# Minibinder design review: the Tse2 toxin domain

The target was the Tse2 ADP-ribosyltransferase toxin domain-containing protein from Cyanophyceae.

Target sequence: MIKTPVDLYRRGNATSPRMDHVRPNKDIAIYENNGQIWVKETLVDGQTPGGISTFSVQGIGNNWWKLDRGISIPSELELINDRGNHWLWKPLFPMSIETYQQALRVIGEFFYRVS

Starting binder sequence: MLKKLVEEKLKEAKEEGYKRAIVILSIENEKGKKLAILVFYDFEKGKLKVKKFKTLKEALKEYGKIFKKYPDIDPVLFSKPVKASDEEIEELLQ

A model of the two together, with the target as the first chain:
Amino acid sequence: MIKTPVDLYRRGNATSPRMDHVRPNKDIAIYENNGQIWVKETLVDGQTPGGISTFSVQGIGNNWWKLDRGISIPSELELINDRGNHWLWKPLFPMSIETYQQALRVIGEFFYRVS
Amino acid sequence: MLKKLVEEKLKEAKEEGYKRAIVILSIENEKGKKLAILVFYDFEKGKLKVKKFKTLKEALKEYGKIFKKYPDIDPVLFSKPVKASDEEIEELLQ
Repeated sequence: MIKTPVDLYRRGNATSPRMDHVRPNKDIAIYENNGQIWVKETLVDGQTPGGISTFSVQGIGNNWWKLDRGISIPSELELINDRGNHWLWKPLFPMSIETYQQALRVIGEFFYRVS
Repeated sequence: MLKKLVEEKLKEAKEEGYKRAIVILSIENEKGKKLAILVFYDFEKGKLKVKKFKTLKEALKEYGKIFKKYPDIDPVLFSKPVKASDEEIEELLQ
């Protein structure tokens, strides 16, 4: 059982950390499979890891949400520290965008608003 | 209802302070025919654009062009086909 190693922060809105707000081809590369949208594990370059961003430090402004360290990582996801304070919630394998979003919603329920 | 679903997503983007929003839908009509719709709304100009495409791939290509012009746009993407009647589709296109 893999758990989050540090406190993590994400800017969302007044009601949600928006963990499931996936920007196509910006956060992660997408493709069509049998008429449905799927996510890859990378950005559009096919090399750089993709996924939803969180940070180990809180930023400026309102609507920051915090995930305490020690929370179980959904089995569909891998959490990586790809640079500095940036922590990326990468899909462990290609999947439908709905599957990815559902896993992100599971972890998203553990965030609480701090600003 | 298709139009109401789109309006809800546009309202969410506006409430977040985005200047422009886009909704991309894969649709299956009552006869099982698949199509895609792209809805773009520029809240600053008050302009709405709705385009129909034969395939989701074509809609995503158009999204890519819009994203290049407006990289801070708020995209909403539905992962599976939304079932809608031909009447609901035409209402959205108007």

All structures and binding effects here were computed rather than measured, and they may be mistaken.

## The binder's second helix and fourth strand

The first mutant changed the binder's tyrosine 18 to asparagine, leucine 60 to serine and lysine 80 to arginine, leaving a weaker predicted binder than the starting design, which served as the reference. Leu60, on the second helix, had packed against target Ile30, and Lys80, on the fourth strand, had formed a salt bridge with target Glu98. Loop residue Tyr18 had only grazed target Arg18. The mutant had no reliable pose, but since arginine retains the charge, lost hydrophobic packing at 60 was a plausible cost.

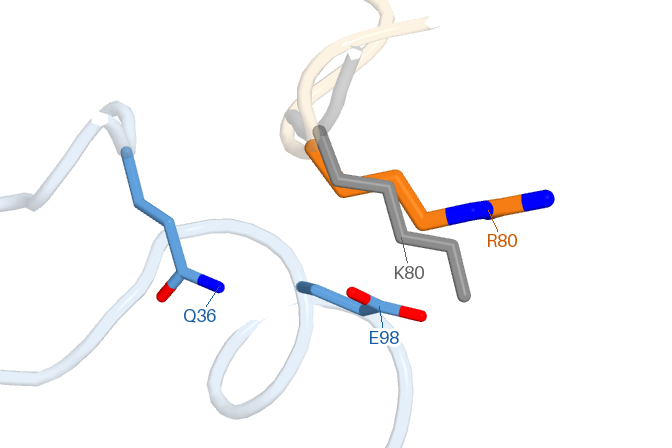
Lysine 80 to arginine, with the old side chain in gray, the new one in orange, and target Gln36 and Glu98 in blue. In every panel, a dashed line is a polar contact in that particular model; a bond that most other predictions lack is treated as absent in the text.

Computationally, the binder carrying glutamate 16 to aspartate, phenylalanine 67 to lysine and serine 79 to alanine bound less favorably than the reference. Glu16, on the first helix, had brushed target Asn13 and Arg18, Phe67 had rested against target Lys26, and Ser79 had hydrogen-bonded to target Glu98. The new contacts were uncertain, though lysine might repel Lys26 and alanine lacks serine's hydroxyl.

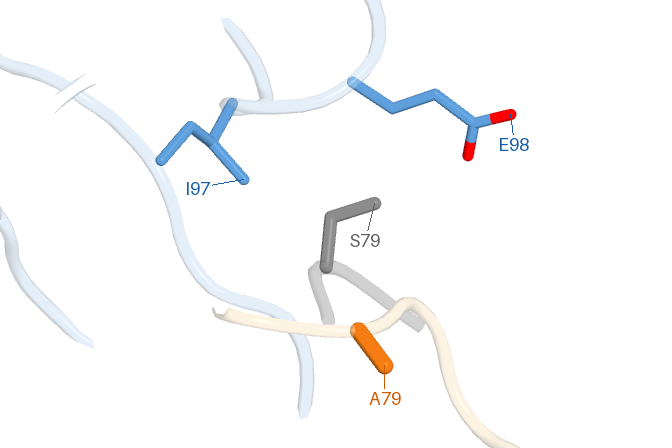
Serine 79 to alanine, overlaid on the reference pose beside target Ile97 and Glu98.

Incorporating lysine 57 to tyrosine, serine 79 to isoleucine and lysine 80 to tyrosine was predicted to reduce affinity. Lys57 had scarcely reached target Glu32, whereas Ser79 and Lys80 had both made polar contacts with target Glu98. No dependable pose emerged, perhaps because two bulky, uncharged replacements suited that carboxylate poorly.

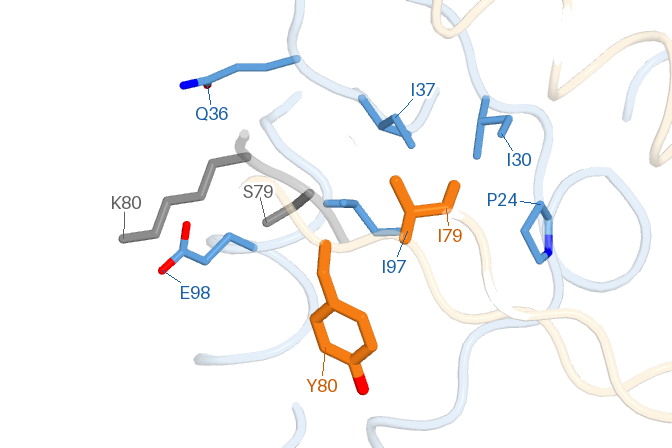
Serine 79 to isoleucine and lysine 80 to tyrosine, overlaid on the reference pose with target Gln36, Ile37, Ile97 and Glu98.

Mutating tyrosine 63 to phenylalanine, proline 75 to alanine and serine 79 to proline left a weaker binder in the prediction. Tyr63 had hydrogen-bonded to the backbone of target Pro24, Pro75 had lain against target Arg23 and Pro24, and Ser79 had shared a backbone hydrogen bond with target Ile37. Phenylalanine lacks the hydroxyl and proline can distort a strand, but the mutant's placement was too uncertain to confirm either effect.

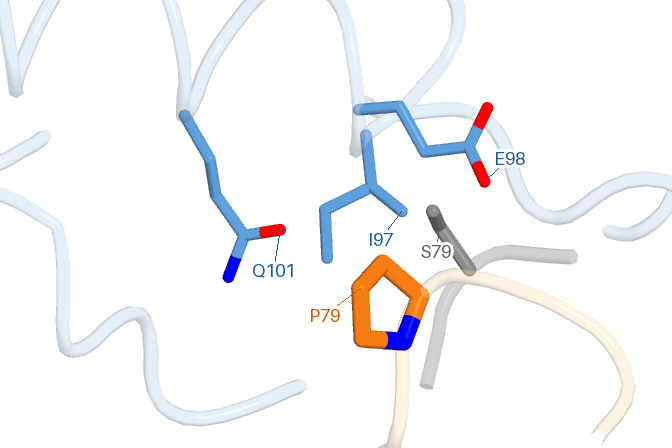
Serine 79 to proline, with target Ile97, Glu98 and Gln101.

As modelled, the binder with leucine 60 to phenylalanine, phenylalanine 67 to glutamine and leucine 77 to alanine compared unfavorably with the reference. The original side chains had covered target Ile30, Lys26, Pro24 and Ile37. Enlarging one while making another polar and trimming the third may have spoiled the hydrophobic fit, although the new contacts were unresolved.

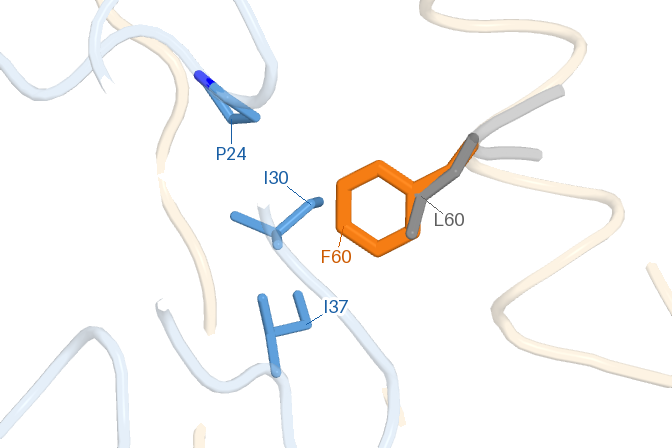
Leucine 60 to phenylalanine, with target Pro24, Ile30 and Ile37.

Introducing leucine 56 to isoleucine, leucine 60 to glutamine and phenylalanine 67 to leucine lowered the expected affinity. All lay on the second helix, where Leu56 had met target Glu32 and Ile37, and the others target Ile30 and Lys26. The mutant could not be placed reliably, and a polar amide facing Ile30 was one possible liability.

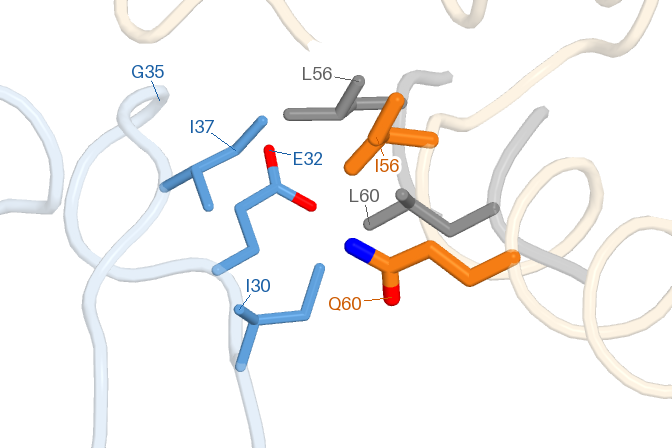
Leucine 56 to isoleucine and leucine 60 to glutamine, with target Ile30, Glu32, Gly35 and Ile37.

Changing tyrosine 63 to arginine, phenylalanine 78 to leucine and lysine 80 to isoleucine made for a weaker predicted binder. Phe78 had only skimmed target Ile37, so the likelier costs were the ring against target Pro24 and the charge paired with target Glu98. Without a trustworthy pose, that remained an inference.

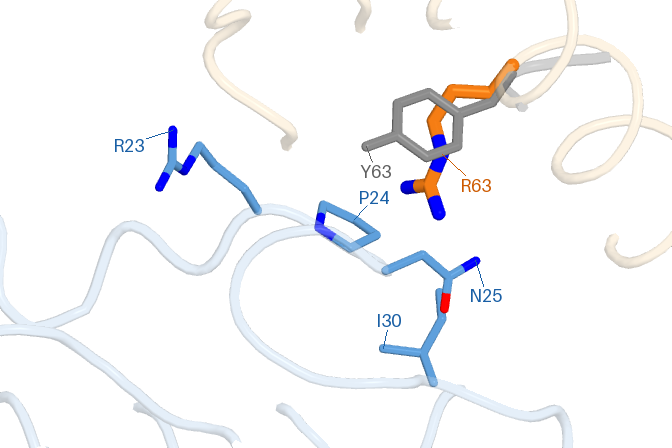
Tyrosine 63 to arginine, overlaid on the reference pose near target Arg23, Pro24, Asn25 and Ile30.

In the calculations, the binder carrying leucine 10 to isoleucine, leucine 60 to valine and proline 81 to arginine bound less well than the reference. Leu10 had made no steady target contact, while Pro81 had leaned on target Gln36. The shorter valine may have reached target Ile30 less easily, but the mutant's position was unclear.

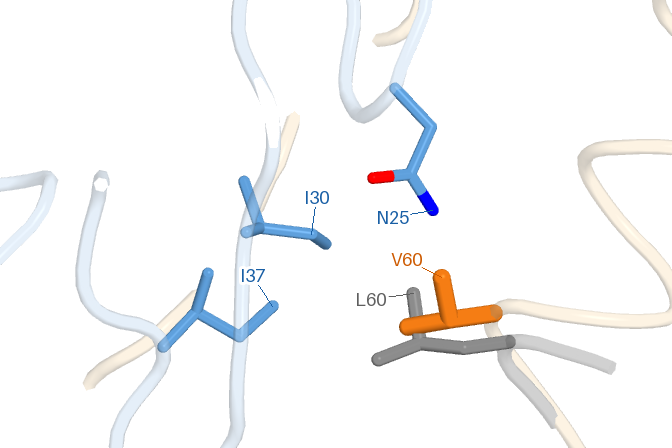
Leucine 60 to valine, with target Asn25, Ile30 and Ile37.

## The first helix, the loops and the contacts with target Glu98

Incorporating glutamate 16 to glutamine, lysine 57 to glutamate and serine 79 to lysine reduced the computed affinity. Glu16 and Lys57 had been marginal contacts, whereas Ser79 had sat against target Ile97 and Glu98. With no clear pose, crowding at 79 and repulsion between the new Glu57 and target Glu32 were only possibilities.

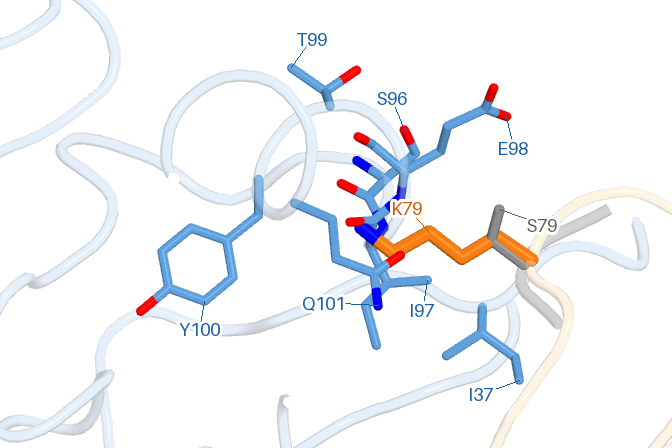
Serine 79 to lysine, overlaid on the reference pose near target Ile37, Ile97, Glu98 and Gln101.

Mutating tyrosine 18 to arginine, tyrosine 63 to arginine and lysine 80 to arginine left a binder predicted to be weaker. Both tyrosines had faced a target loop bearing Arg18, Arg23 and Lys26. Added positive charge may have been unwelcome there, though the new contacts could not be established.

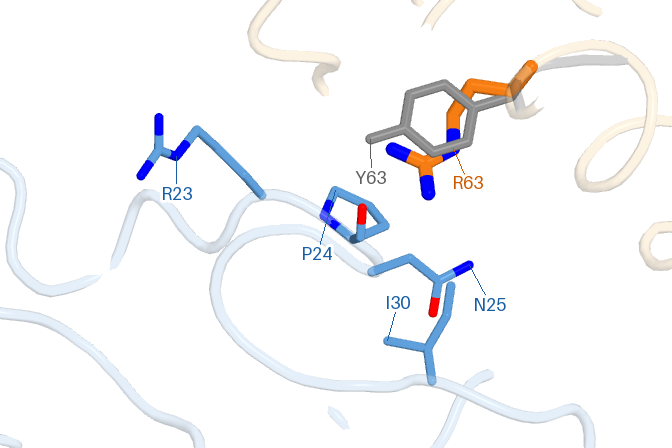
Tyrosine 63 to arginine, superimposed on the reference pose with target Arg23, Pro24, Asn25 and Ile30.

Computationally, the binder with tyrosine 63 to valine, aspartate 74 to arginine and lysine 80 to asparagine bound less favorably than the reference, still the starting design. Loop residue Asp74 had hydrogen-bonded to target His21, and the other two had engaged target Pro24 and Glu98. The pose was indeterminate, and any of these disruptions could have contributed.

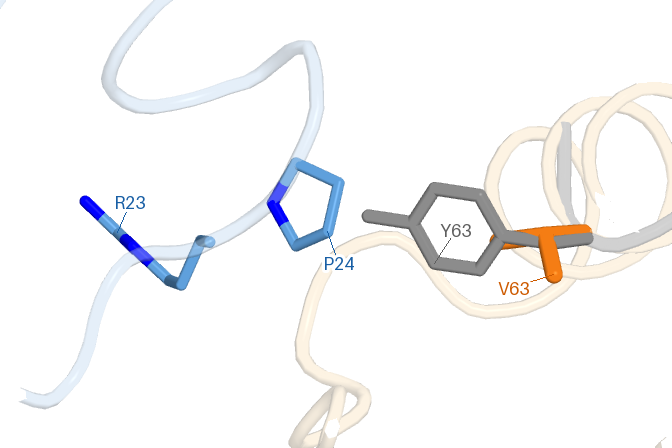
Tyrosine 63 to valine, overlaid on the reference pose beside target Arg23 and Pro24.

Introducing glutamate 16 to aspartate, isoleucine 73 to aspartate and proline 81 to threonine was predicted to boost affinity greatly, and this mutant became the reference. The binder shifted on the target. Where Glu16 had made glancing contacts, Asp16 formed backbone hydrogen bonds with target Asn13 and Ser16, despite lying near the like-charged target Asp20. Position 73, previously without a steady contact, now grazed target Arg18, and Thr81 kept the packing against target Gln36.

Nearby, binder Gly17 gained a backbone hydrogen bond with target Asn13 and binder Tyr18 a hydrogen bond with target Asp20, although binder Lys9 approached the positive target Arg105. Closer engagement of the target loop probably outweighed the repulsions. No single mutation could be credited, and Asp16 had already appeared in a mutant that fared worse.

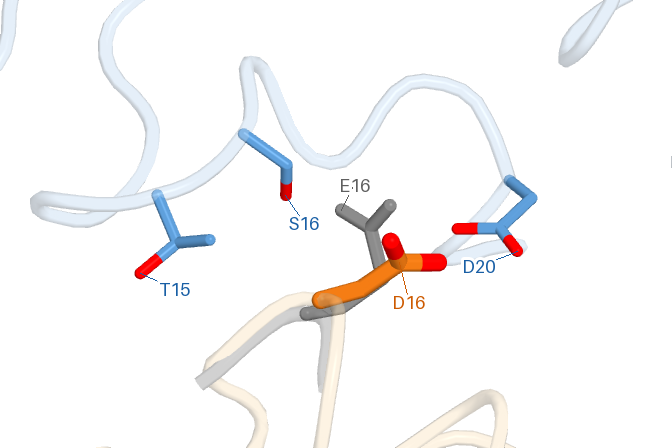
Glutamate 16 to aspartate, with the old binder laid onto the new pose near target Thr15, Ser16 and Asp20.

## The junction of loop and fourth strand

Changing tyrosine 63 to phenylalanine, aspartate 74 to leucine and proline 75 to leucine left a far weaker predicted binder. Phe63 still rested on target Pro24. Leu74 kept the backbone hydrogen bond with target His21 but lost the side-chain one, and Leu75 pressed against target Asp20, where proline had merely brushed His21. Binder Asp16 traded its bond with target Ser16 for one with Thr15, and binder Leu56 left target Gln36. New salt bridges to target Glu98 and Arg18 did not compensate, suggesting that leucines suited this polar loop poorly.

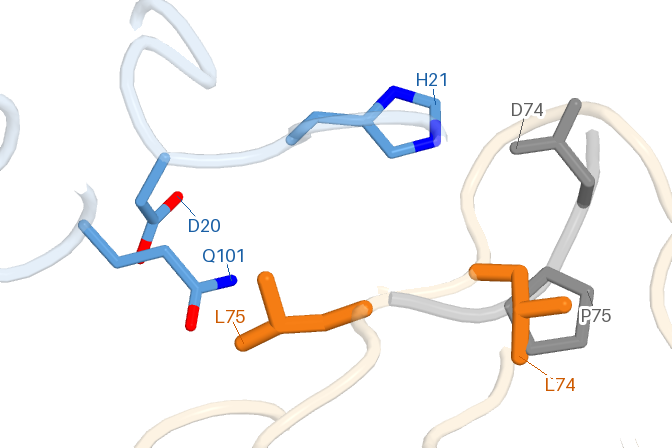
Aspartate 74 to leucine and proline 75 to leucine, with the old binder laid onto the new pose near target Asp20, His21 and Gln101.

As modelled, the binder carrying glutamate 15 to tryptophan, aspartate 74 to glutamate and valine 76 to tyrosine bound much less favorably than the reference. Position 15 stayed in light contact with target Thr15. Glu74 exchanged the side-chain bond with target His21 for a salt bridge with target Arg23, and Tyr76 hydrogen-bonded to target Arg105 instead of packing against His21. Binder Asp16 again lost its bond with target Ser16. Larger side chains may have disturbed the fit, but the contacts did not fully explain so large a drop.

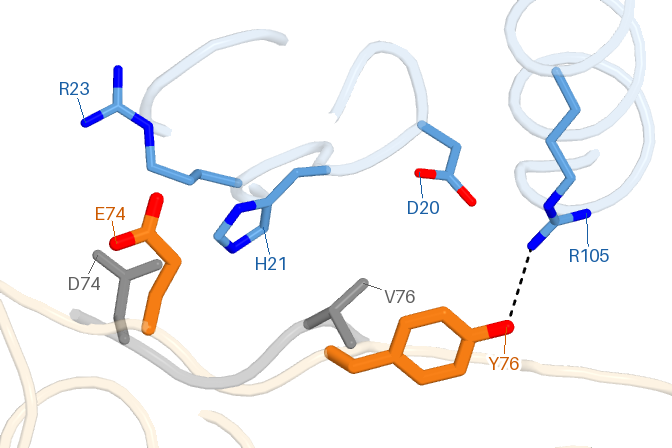
Aspartate 74 to glutamate and valine 76 to tyrosine, with target Asp20, His21, Arg23 and Arg105.

Incorporating leucine 35 to phenylalanine, proline 75 to methionine and serine 79 to glutamine raised the predicted affinity, and all three passed into the new reference. Binder position 35, on the second strand, had no steady target contact before or after. Met75 made a backbone hydrogen bond with target His21, perhaps helped by removing proline's constraint. Ser79 had retained only faint contacts since the pose shifted, while the longer Gln79 packed against target Ile37 and hydrogen-bonded to its backbone.

Binder Asp16 also gained a salt bridge with target Arg105, binder Lys9 no longer sat near that arginine, and binder Asp73 added backbone bonds with target Arg18 and His21. Together these apparently outweighed the His21 contacts lost by binder Asp74 and Val76.

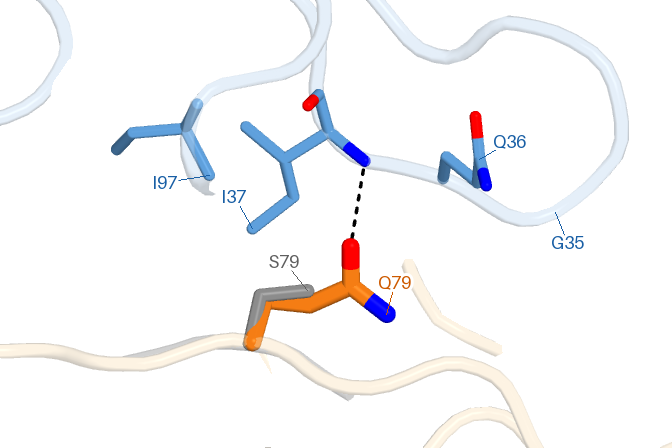
Serine 79 to glutamine, with target Gly35, Gln36, Ile37 and Ile97.

Mutating glutamate 12 to lysine, aspartate 74 to serine and lysine 80 to arginine left a much weaker binder in the prediction. The original residues had formed salt bridges with target Arg105, Arg18 and Glu98, respectively, and none survived. Lys12 had no steady contact, Ser74 made a backbone bond with target His21, and Arg80 lay against target Gln36. Binder Asp16 also lost its bridge to Arg105, although binder Asp73 gained one to Arg18. Poorer charge pairing was the likely cause.

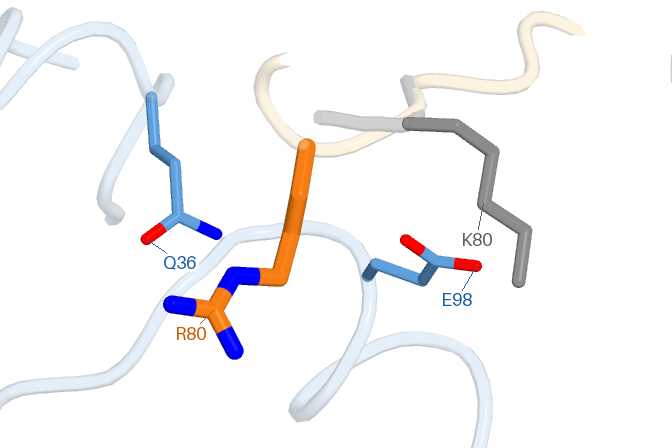
Lysine 80 to arginine, with target Gln36 and Glu98.

## The interface as a whole

The best design combined glutamate 16 to aspartate, leucine 35 to phenylalanine, isoleucine 73 to aspartate, proline 75 to methionine, serine 79 to glutamine and proline 81 to threonine. It was predicted to bind far better than the start, with a confidently modelled interface.

Final binder sequence: MLKKLVEEKLKEAKEDGYKRAIVILSIENEKGKKFAILVFYDFEKGKLKVKKFKTLKEALKEYGKIFKKYPDDDMVLFQKTVKASDEEIEELLQ

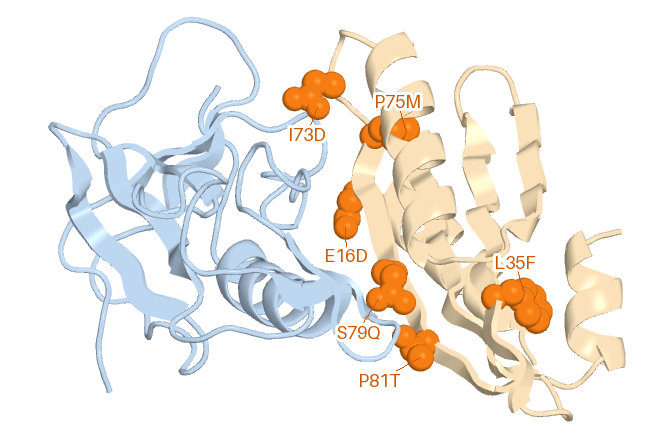
The final complex, with the target in pale blue, the binder in pale orange and side chains that differ from the start as orange spheres.

The predictions favored hydrophobic packing flanked by complementary charges, though no mutation was tested alone. Binder Leu56 and Leu60 covered target Ile37, with Leu60 also meeting Ile30. Binder Tyr63 and Leu77 rested on target Pro24, and binder Phe67 on target Arg23 and Lys26. Acidic side chains at binder positions 12 and 16 paired with target Arg105, at 73 with Arg23 and at 74 with Arg18, while lysine at 80 paired with Glu98. Hydrogen bonds, many involving backbone, joined binder residues 16 to 18, 73 and 75 to the target loop from Asn13 to His21. Neutral polar side chains at binder 79 and 81 reached the backbone of target Ile37 and Gly35.

The predictions disfavored combinations that reshaped the hydrophobic contacts or made them polar, added positive charge opposite the target's basic residues, or replaced binder Asp74 or Lys80, even with a residue of the same charge.